A nanobody against a cystatin-like fold lipoprotein

The starting design is a 125-residue nanobody that meets its target, a cystatin-like fold lipoprotein from Bacillaceae, through all three of its binding loops, or CDRs. Structures and outcomes here are computed rather than measured, with each change in binding reflecting how a structure prediction model rates the variant's interface.

Target sequence: MMKRLGIVVTAAVFLAACGNGNSYDKAIDEVIEIENEALKKPGVKKDIDSLKREKACIRVFEEGKYIVIDYEIRTNDISSWVYKKDENSYNRDAGADDEVEELESVYVENEDLCQD

Starting nanobody: QVQLVESGGGSVQAGGSLRLSCAASGSINRIYIMGWFRQAPGKEREGVAALSRRRRTTYYADSVKGRFTVSLDNAKNTVYLQMNSLKPEDTALYYCAAGDYDTDDLLNPEVYDYWGQGTQVTVSA

Co-folded model of the target and the binder:
Amino acid sequence: MMKRLGIVVTAAVFLAACGNGNSYDKAIDEVIEIENEALKKPGVKKDIDSLKREKACIRVFEEGKYIVIDYEIRTNDISSWVYKKDENSYNRDAGADDEVEELESVYVENEDLCQD
Amino acid sequence: QVQLVESGGGSVQAGGSLRLSCAASGSINRIYIMGWFRQAPGKEREGVAALSRRRRTTYYADSVKGRFTVSLDNAKNTVYLQMNSLKPEDTALYYCAAGDYDTDDLLNPEVYDYWGQGTQVTVSA
């Protein structure tokens, strides 16, 4: 039996350079925009004016069904959210934390910012 | 959508106790914060007690600290307000509220997205 993992990893590296970011770009941008609207709510303590995509650890699961973002909202305080796709849009979902624990991400962006 | 239904209001003499309940239904996975607010006639709505589900933290107005306790039963999706040592100044319409974003300012009504209809608490001297 051919080792699927080794071949897939090589193809995934090429796709990440050429296509995987593009496959999820709109979904990631939507999640970042939704998070930025949430950051405008009164009573949110933050050291940032807005969340920039390059400042978040971004992990995609189940071909875009889940997008997890982690970012430093203020010094030494990591904000972490699981966004789940409902029909055509993403929403924060408090029950989805457990769902993604058993999954492996299919795309990671800004991995140097990710915890674990 | 999230629906919130308060219960447990009533009349009690000063020094007495009441327990308010707020049952949440609907899209409850979107609820990150829950709180109790109150409004006396002619006054603005004010935060009383609140909690963050993810941070497992509670917040209280100074006027109720040590007397009121907010708690959550996740299995029933119900938040409670235990009110002890009640005073006439606690007389108000009490509202349950829920929000879809966790913040640090949980006694601020502007951070909440869903509201119940309210339950009356009357404390006689």

Numbering runs sequentially along each chain, without an antibody scheme. The binder's CDR1 lies along target residues N91 to A94, and CDR2 reaches the strand carrying the target's S80 and W81. CDR3 spreads from that strand to a target helix bearing E35 and A38 and the loop that follows it. Every swap is in the binder, and each variant is built on and compared with the running best.

The first variant combines D100Q and E110I in CDR3. D100 forms salt bridges with the target's K41 and R92, while E110 rests against target P42. The pair is predicted to destabilize the complex severely, and no reliable pose emerges. Neutral glutamine cannot replace an ion pair, which is a likely cause, though E110I may share the blame.

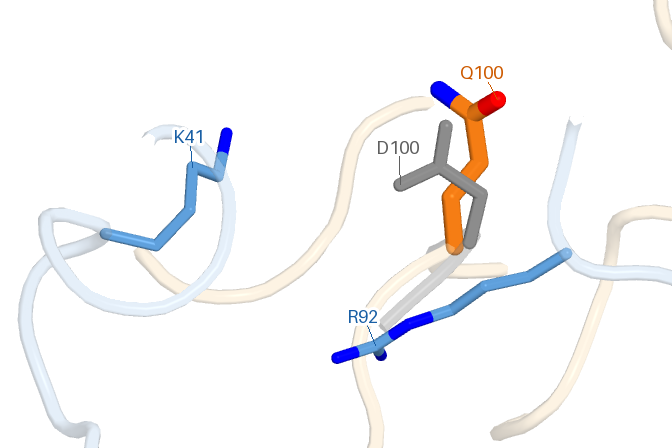
Close-up of D100Q with target K41 and R92, showing the old side chain in gray, the new one in orange and target residues in blue. The close-ups each come from a single predicted structure, whose polar contacts are dashed; a bond that most other predictions lack is treated as absent in the text.

D102V changes a CDR3 aspartate that lies against the target's W81. Binding is predicted to weaken greatly, and the model cannot place the nanobody with confidence. That one contact does not explain the loss, although the aspartate may help shape the loop in a way that branched, nonpolar valine cannot.

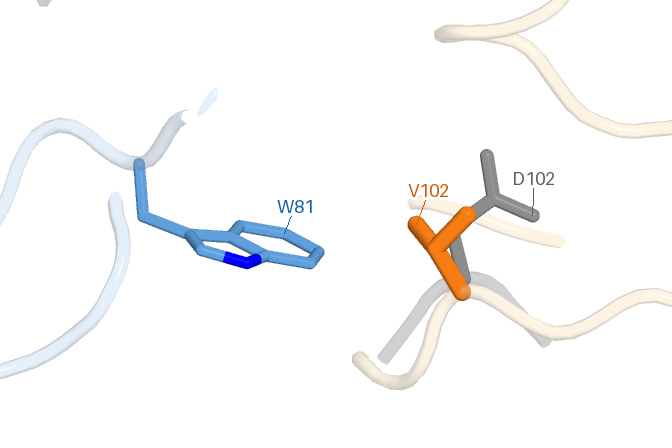
D102V beside target W81, with the variant laid onto the earlier pose.

In CDR1, R30I and I31F come together. R30 leans on the target's N91, and I31 only grazes target A94. The combination is predicted to be very harmful, leaving the pose uncertain. Either the loss of a long, charged side chain or the added bulk next door could be responsible.

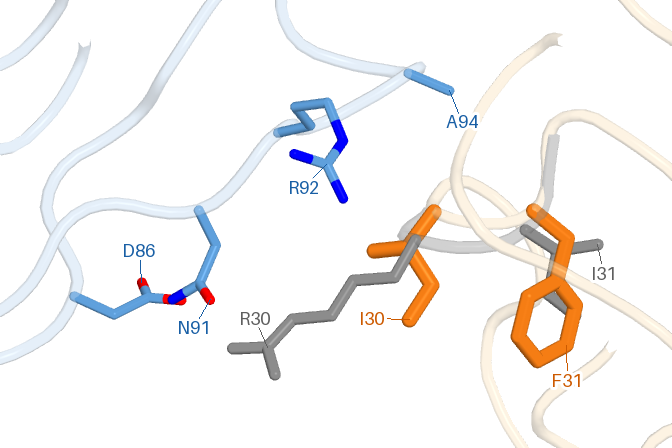
R30I and I31F, laid onto the earlier pose, with target D86, N91, R92 and A94.

Another variant pairs R30W, at the same contact with target N91, with D105T, where the CDR3 aspartate just brushes target G43. A large destabilization is predicted, with no dependable pose. These modest contacts give little explanation, and neither swap can be singled out.

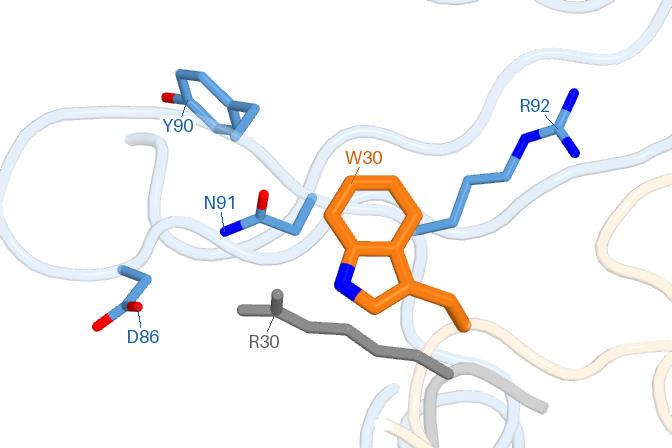
R30W with target D86, Y90, N91 and R92.

D104N replaces the CDR3 acid that forms a salt bridge with the target's R74. This swap is predicted to weaken binding sharply, and the nanobody finds no convincing placement. Asparagine is almost the same size and shape as aspartate, so the negative charge is probably what matters.

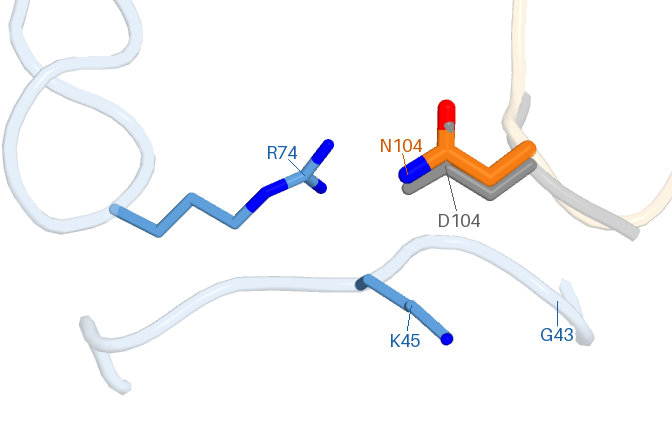
D104N, laid onto the earlier pose, with target G43, K45 and R74.

In CDR2, R54K exchanges one basic residue for another. The arginine hydrogen-bonds to the backbone of target S80 and packs against target W81. The swap is predicted to stabilize the complex, and it joins the running best. Lysine keeps both contacts, so they do not account for the gain; its slimmer tip may simply fit more easily.

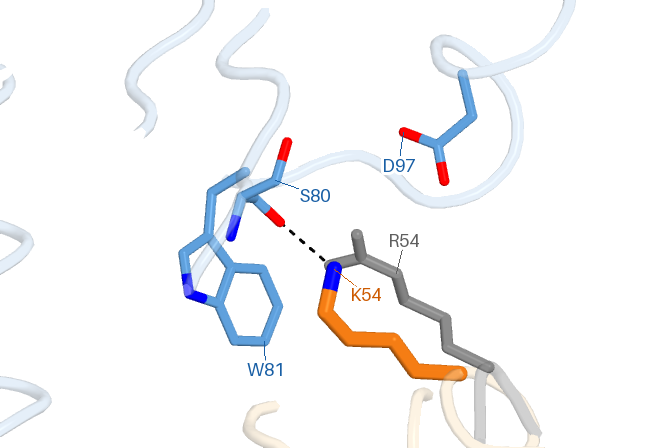
R54K with target S80, W81 and D97.

T103V alters a CDR3 threonine that sits against the target's G43. It is predicted to be helpful and is carried forward with R54K. Valine touches both G43 and V44 of the target, and binder Y101 gains a hydrogen bond to target W81. A methyl in place of the hydroxyl preserves the branched shape and probably suits this nonpolar patch better.

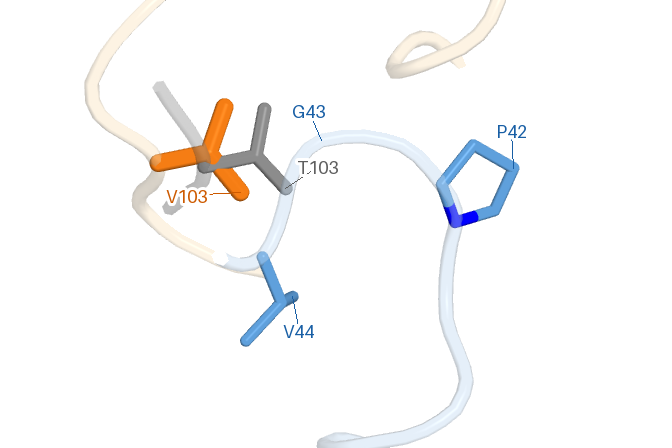
T103V with target P42, G43 and V44.

Y101F and D104I are tried together in CDR3. Y101 hydrogen-bonds to the target's E35 and W81 and nestles among them and A38, K41, V44 and R92, while D104 pairs with target R74. The variant is predicted to destabilize the complex greatly, and its pose is unresolved. Removing the charge at 104 could be enough, as D104N suggests, so the value of the tyrosine hydroxyl remains unknown.

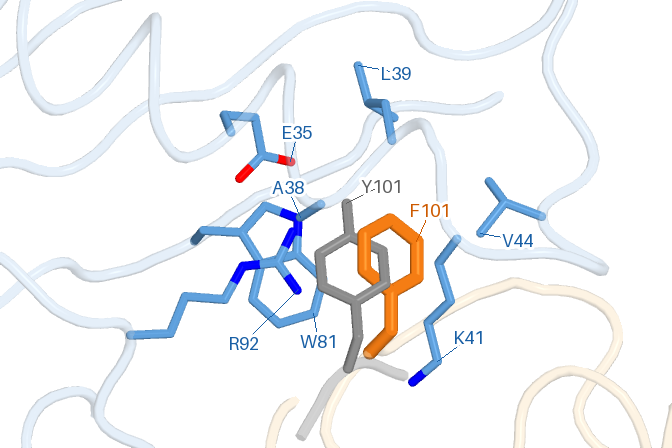
Y101F with target E35, A38, L39, K41, V44, W81 and R92.

Y32V and D100S touch two loops. In CDR1, Y32 packs against the target's W81, R92 and A94 and hydrogen-bonds to the backbone of D93 and A94; D100 bridges target K41 and R92. Much weaker binding is predicted, without a trustworthy pose. Losing either the broad ring or the acid could explain it, since both work around the target's R92.

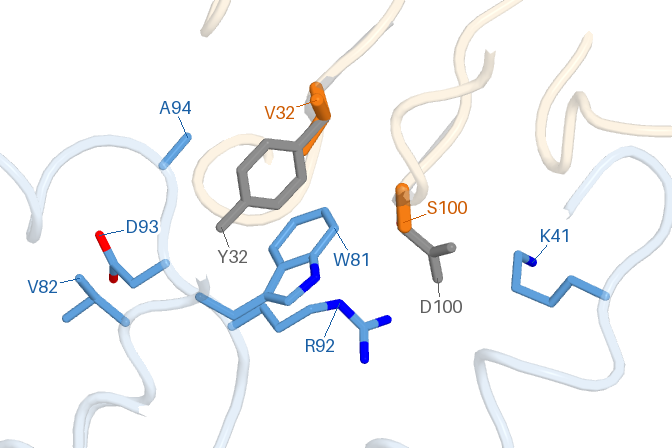
Y32V and D100S, laid onto the earlier pose, with target K41, W81, R92, D93 and A94.

R30Y, made alone, revisits the arginine beside target N91. It is predicted to be harmful and is not kept. Tyrosine retains that contact and adds a hydrogen bond to target D86, while binder N29 loses touch with target D93. These changes do not clearly explain the result, but they show that an extra hydrogen bond need not improve an interface.

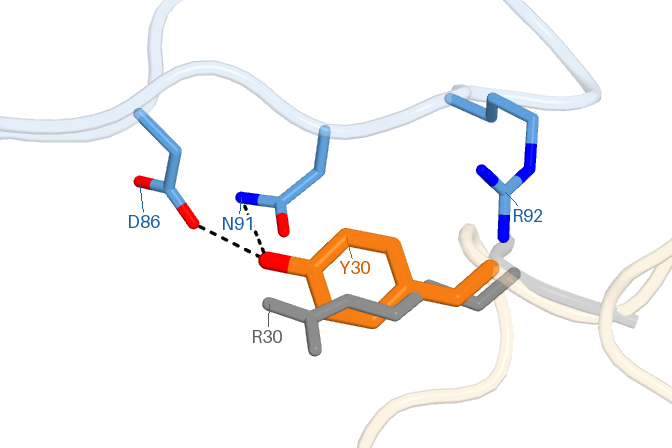
R30Y with target D86, N91 and R92.

Y101G and D102E change neighbors in CDR3: the tyrosine lodged between the target's helix and strands, and the aspartate against target W81. The model predicts a large weakening of binding and settles on no clear pose. Glycine would leave the tyrosine's pocket empty, a plausible cause, though the longer acid at 102 may contribute.

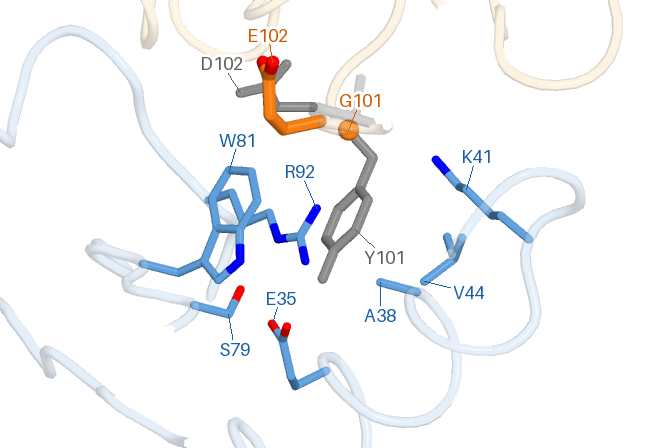
Y101G and D102E with target E35, A38, K41, V44, W81 and R92.

V103G removes the side chain that packs against the target's G43 and V44. This is predicted to destabilize the complex markedly. Glycine makes no lasting contact, binder Y101 loses target E35, and binder K54 leaves target W81. New contacts, including a salt bridge from K54 to target D97, do not compensate. Valine probably both covers the target's loop and steadies CDR3.

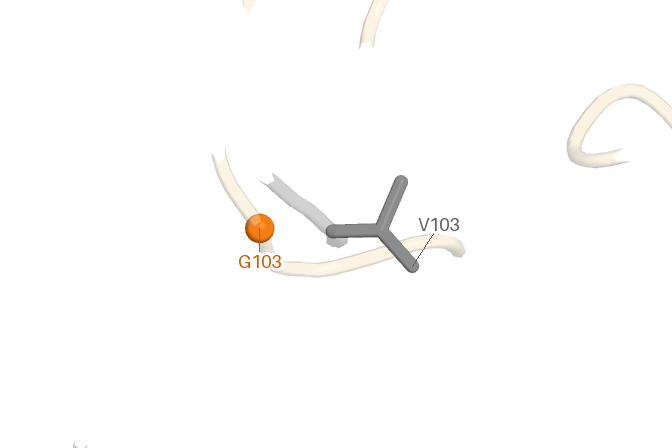
V103G, with the earlier binder laid onto the variant's pose.

Y32K and K54D alter the ring lying on target W81, R92 and A94 and the lysine bonded to the backbone of target S80. Together they are predicted to be highly harmful. The nanobody shifts: its K32 scarcely reaches target D77, its D54 sits near that same acid, and its R30 moves from target N91 to S80 and W81. Lost aromatic packing and charge repulsion may both contribute.

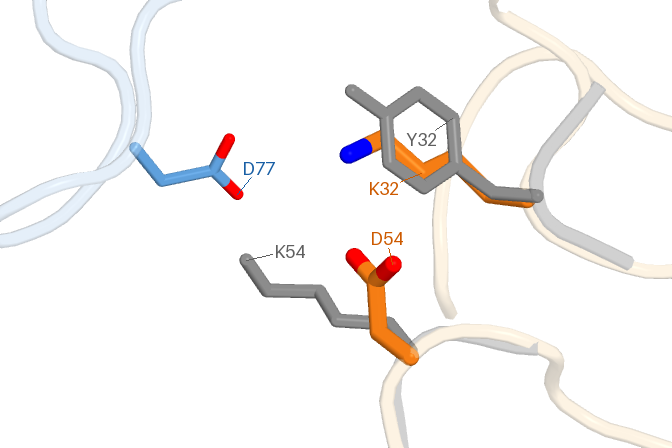
Y32K and K54D with target D77, the earlier binder laid onto the variant's pose.

Y32F comes with V111A. The first removes the hydroxyl that bonds to the backbone of target D93 and A94; the second trims a CDR3 valine that only skims target P42 and G43. The pair is predicted to strengthen binding and enters the running best. F32 packs against target W81, R92, D93 and A94, while A111 stays peripheral. Binder D104 and D105 gain backbone hydrogen bonds with target G43, and D104 also bonds to the backbone of target K45. The hydroxyl appears dispensable, and alanine may let CDR3 settle closer, but the credit cannot be divided.

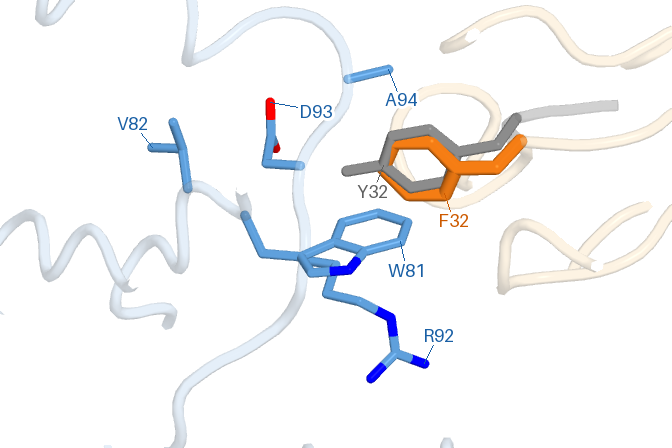
Y32F with target W81, V82, R92, D93 and A94.

R30H and F32W change the CDR1 residues resting on target N91 and on target W81 and R92 to A94. The pair is predicted to be harmless but no real help, so the running best stands. Both retain their packing, and W32 adds a hydrogen bond to the backbone of target R92. Binder A111 gains a backbone hydrogen bond to target K41, while binder N29 loses target D93. Position 32 seems to have room for a larger ring, though the swaps could offset each other.

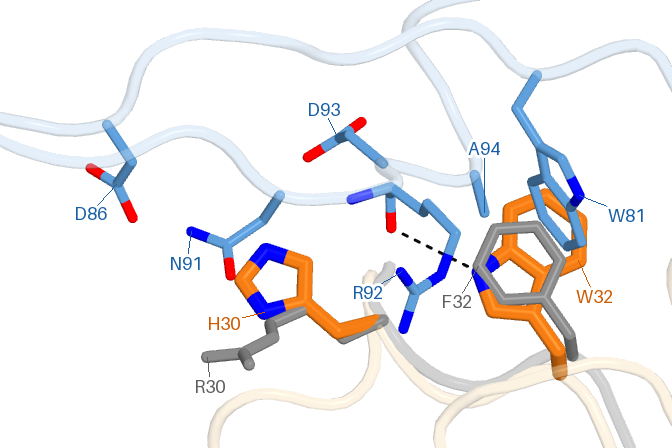
R30H and F32W with target W81, D86, N91, R92, D93 and A94.

The best design overall carries Y32F, R54K, T103V and V111A. It is predicted to bind much more strongly than the start, with a confidently modelled interface.

Final nanobody: QVQLVESGGGSVQAGGSLRLSCAASGSINRIFIMGWFRQAPGKEREGVAALSRKRRTTYYADSVKGRFTVSLDNAKNTVYLQMNSLKPEDTALYYCAAGDYDVDDLLNPEAYDYWGQGTQVTVSA

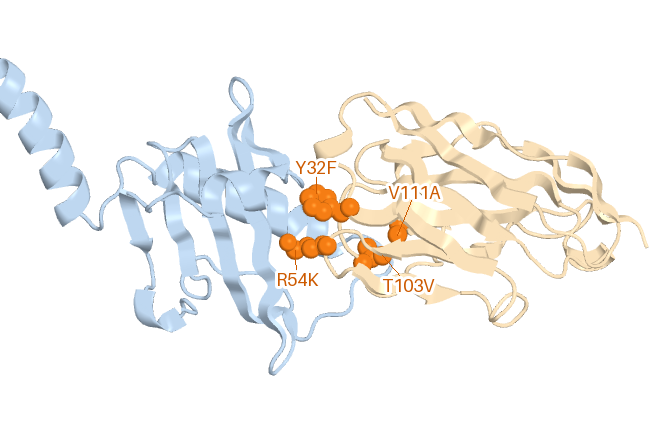
The final complex, with the target in pale blue, the binder in pale orange and side chains that differ from the start as orange spheres.

Against this target, the predictions favor a CDR3 that joins acids to close packing. Single swaps support keeping binder D104 opposite target R74, D102 against target W81, and valine at 103 over target G43 and V44. Binder D100, between target K41 and R92, and Y101, hydrogen-bonded to target E35 and Y71 in the final model, also look central, though they were changed only alongside other residues. In the other loops, the predictions favor an aromatic ring at 32 against target W81 and R92 to A94, lysine at 54 by the target's S80 backbone, and arginine or perhaps histidine at 30. They argue against neutralizing the central CDR3 acids, stripping the side chains at 101 or 103, placing tyrosine at 30, and pairing a charge at 32 with an acid at 54.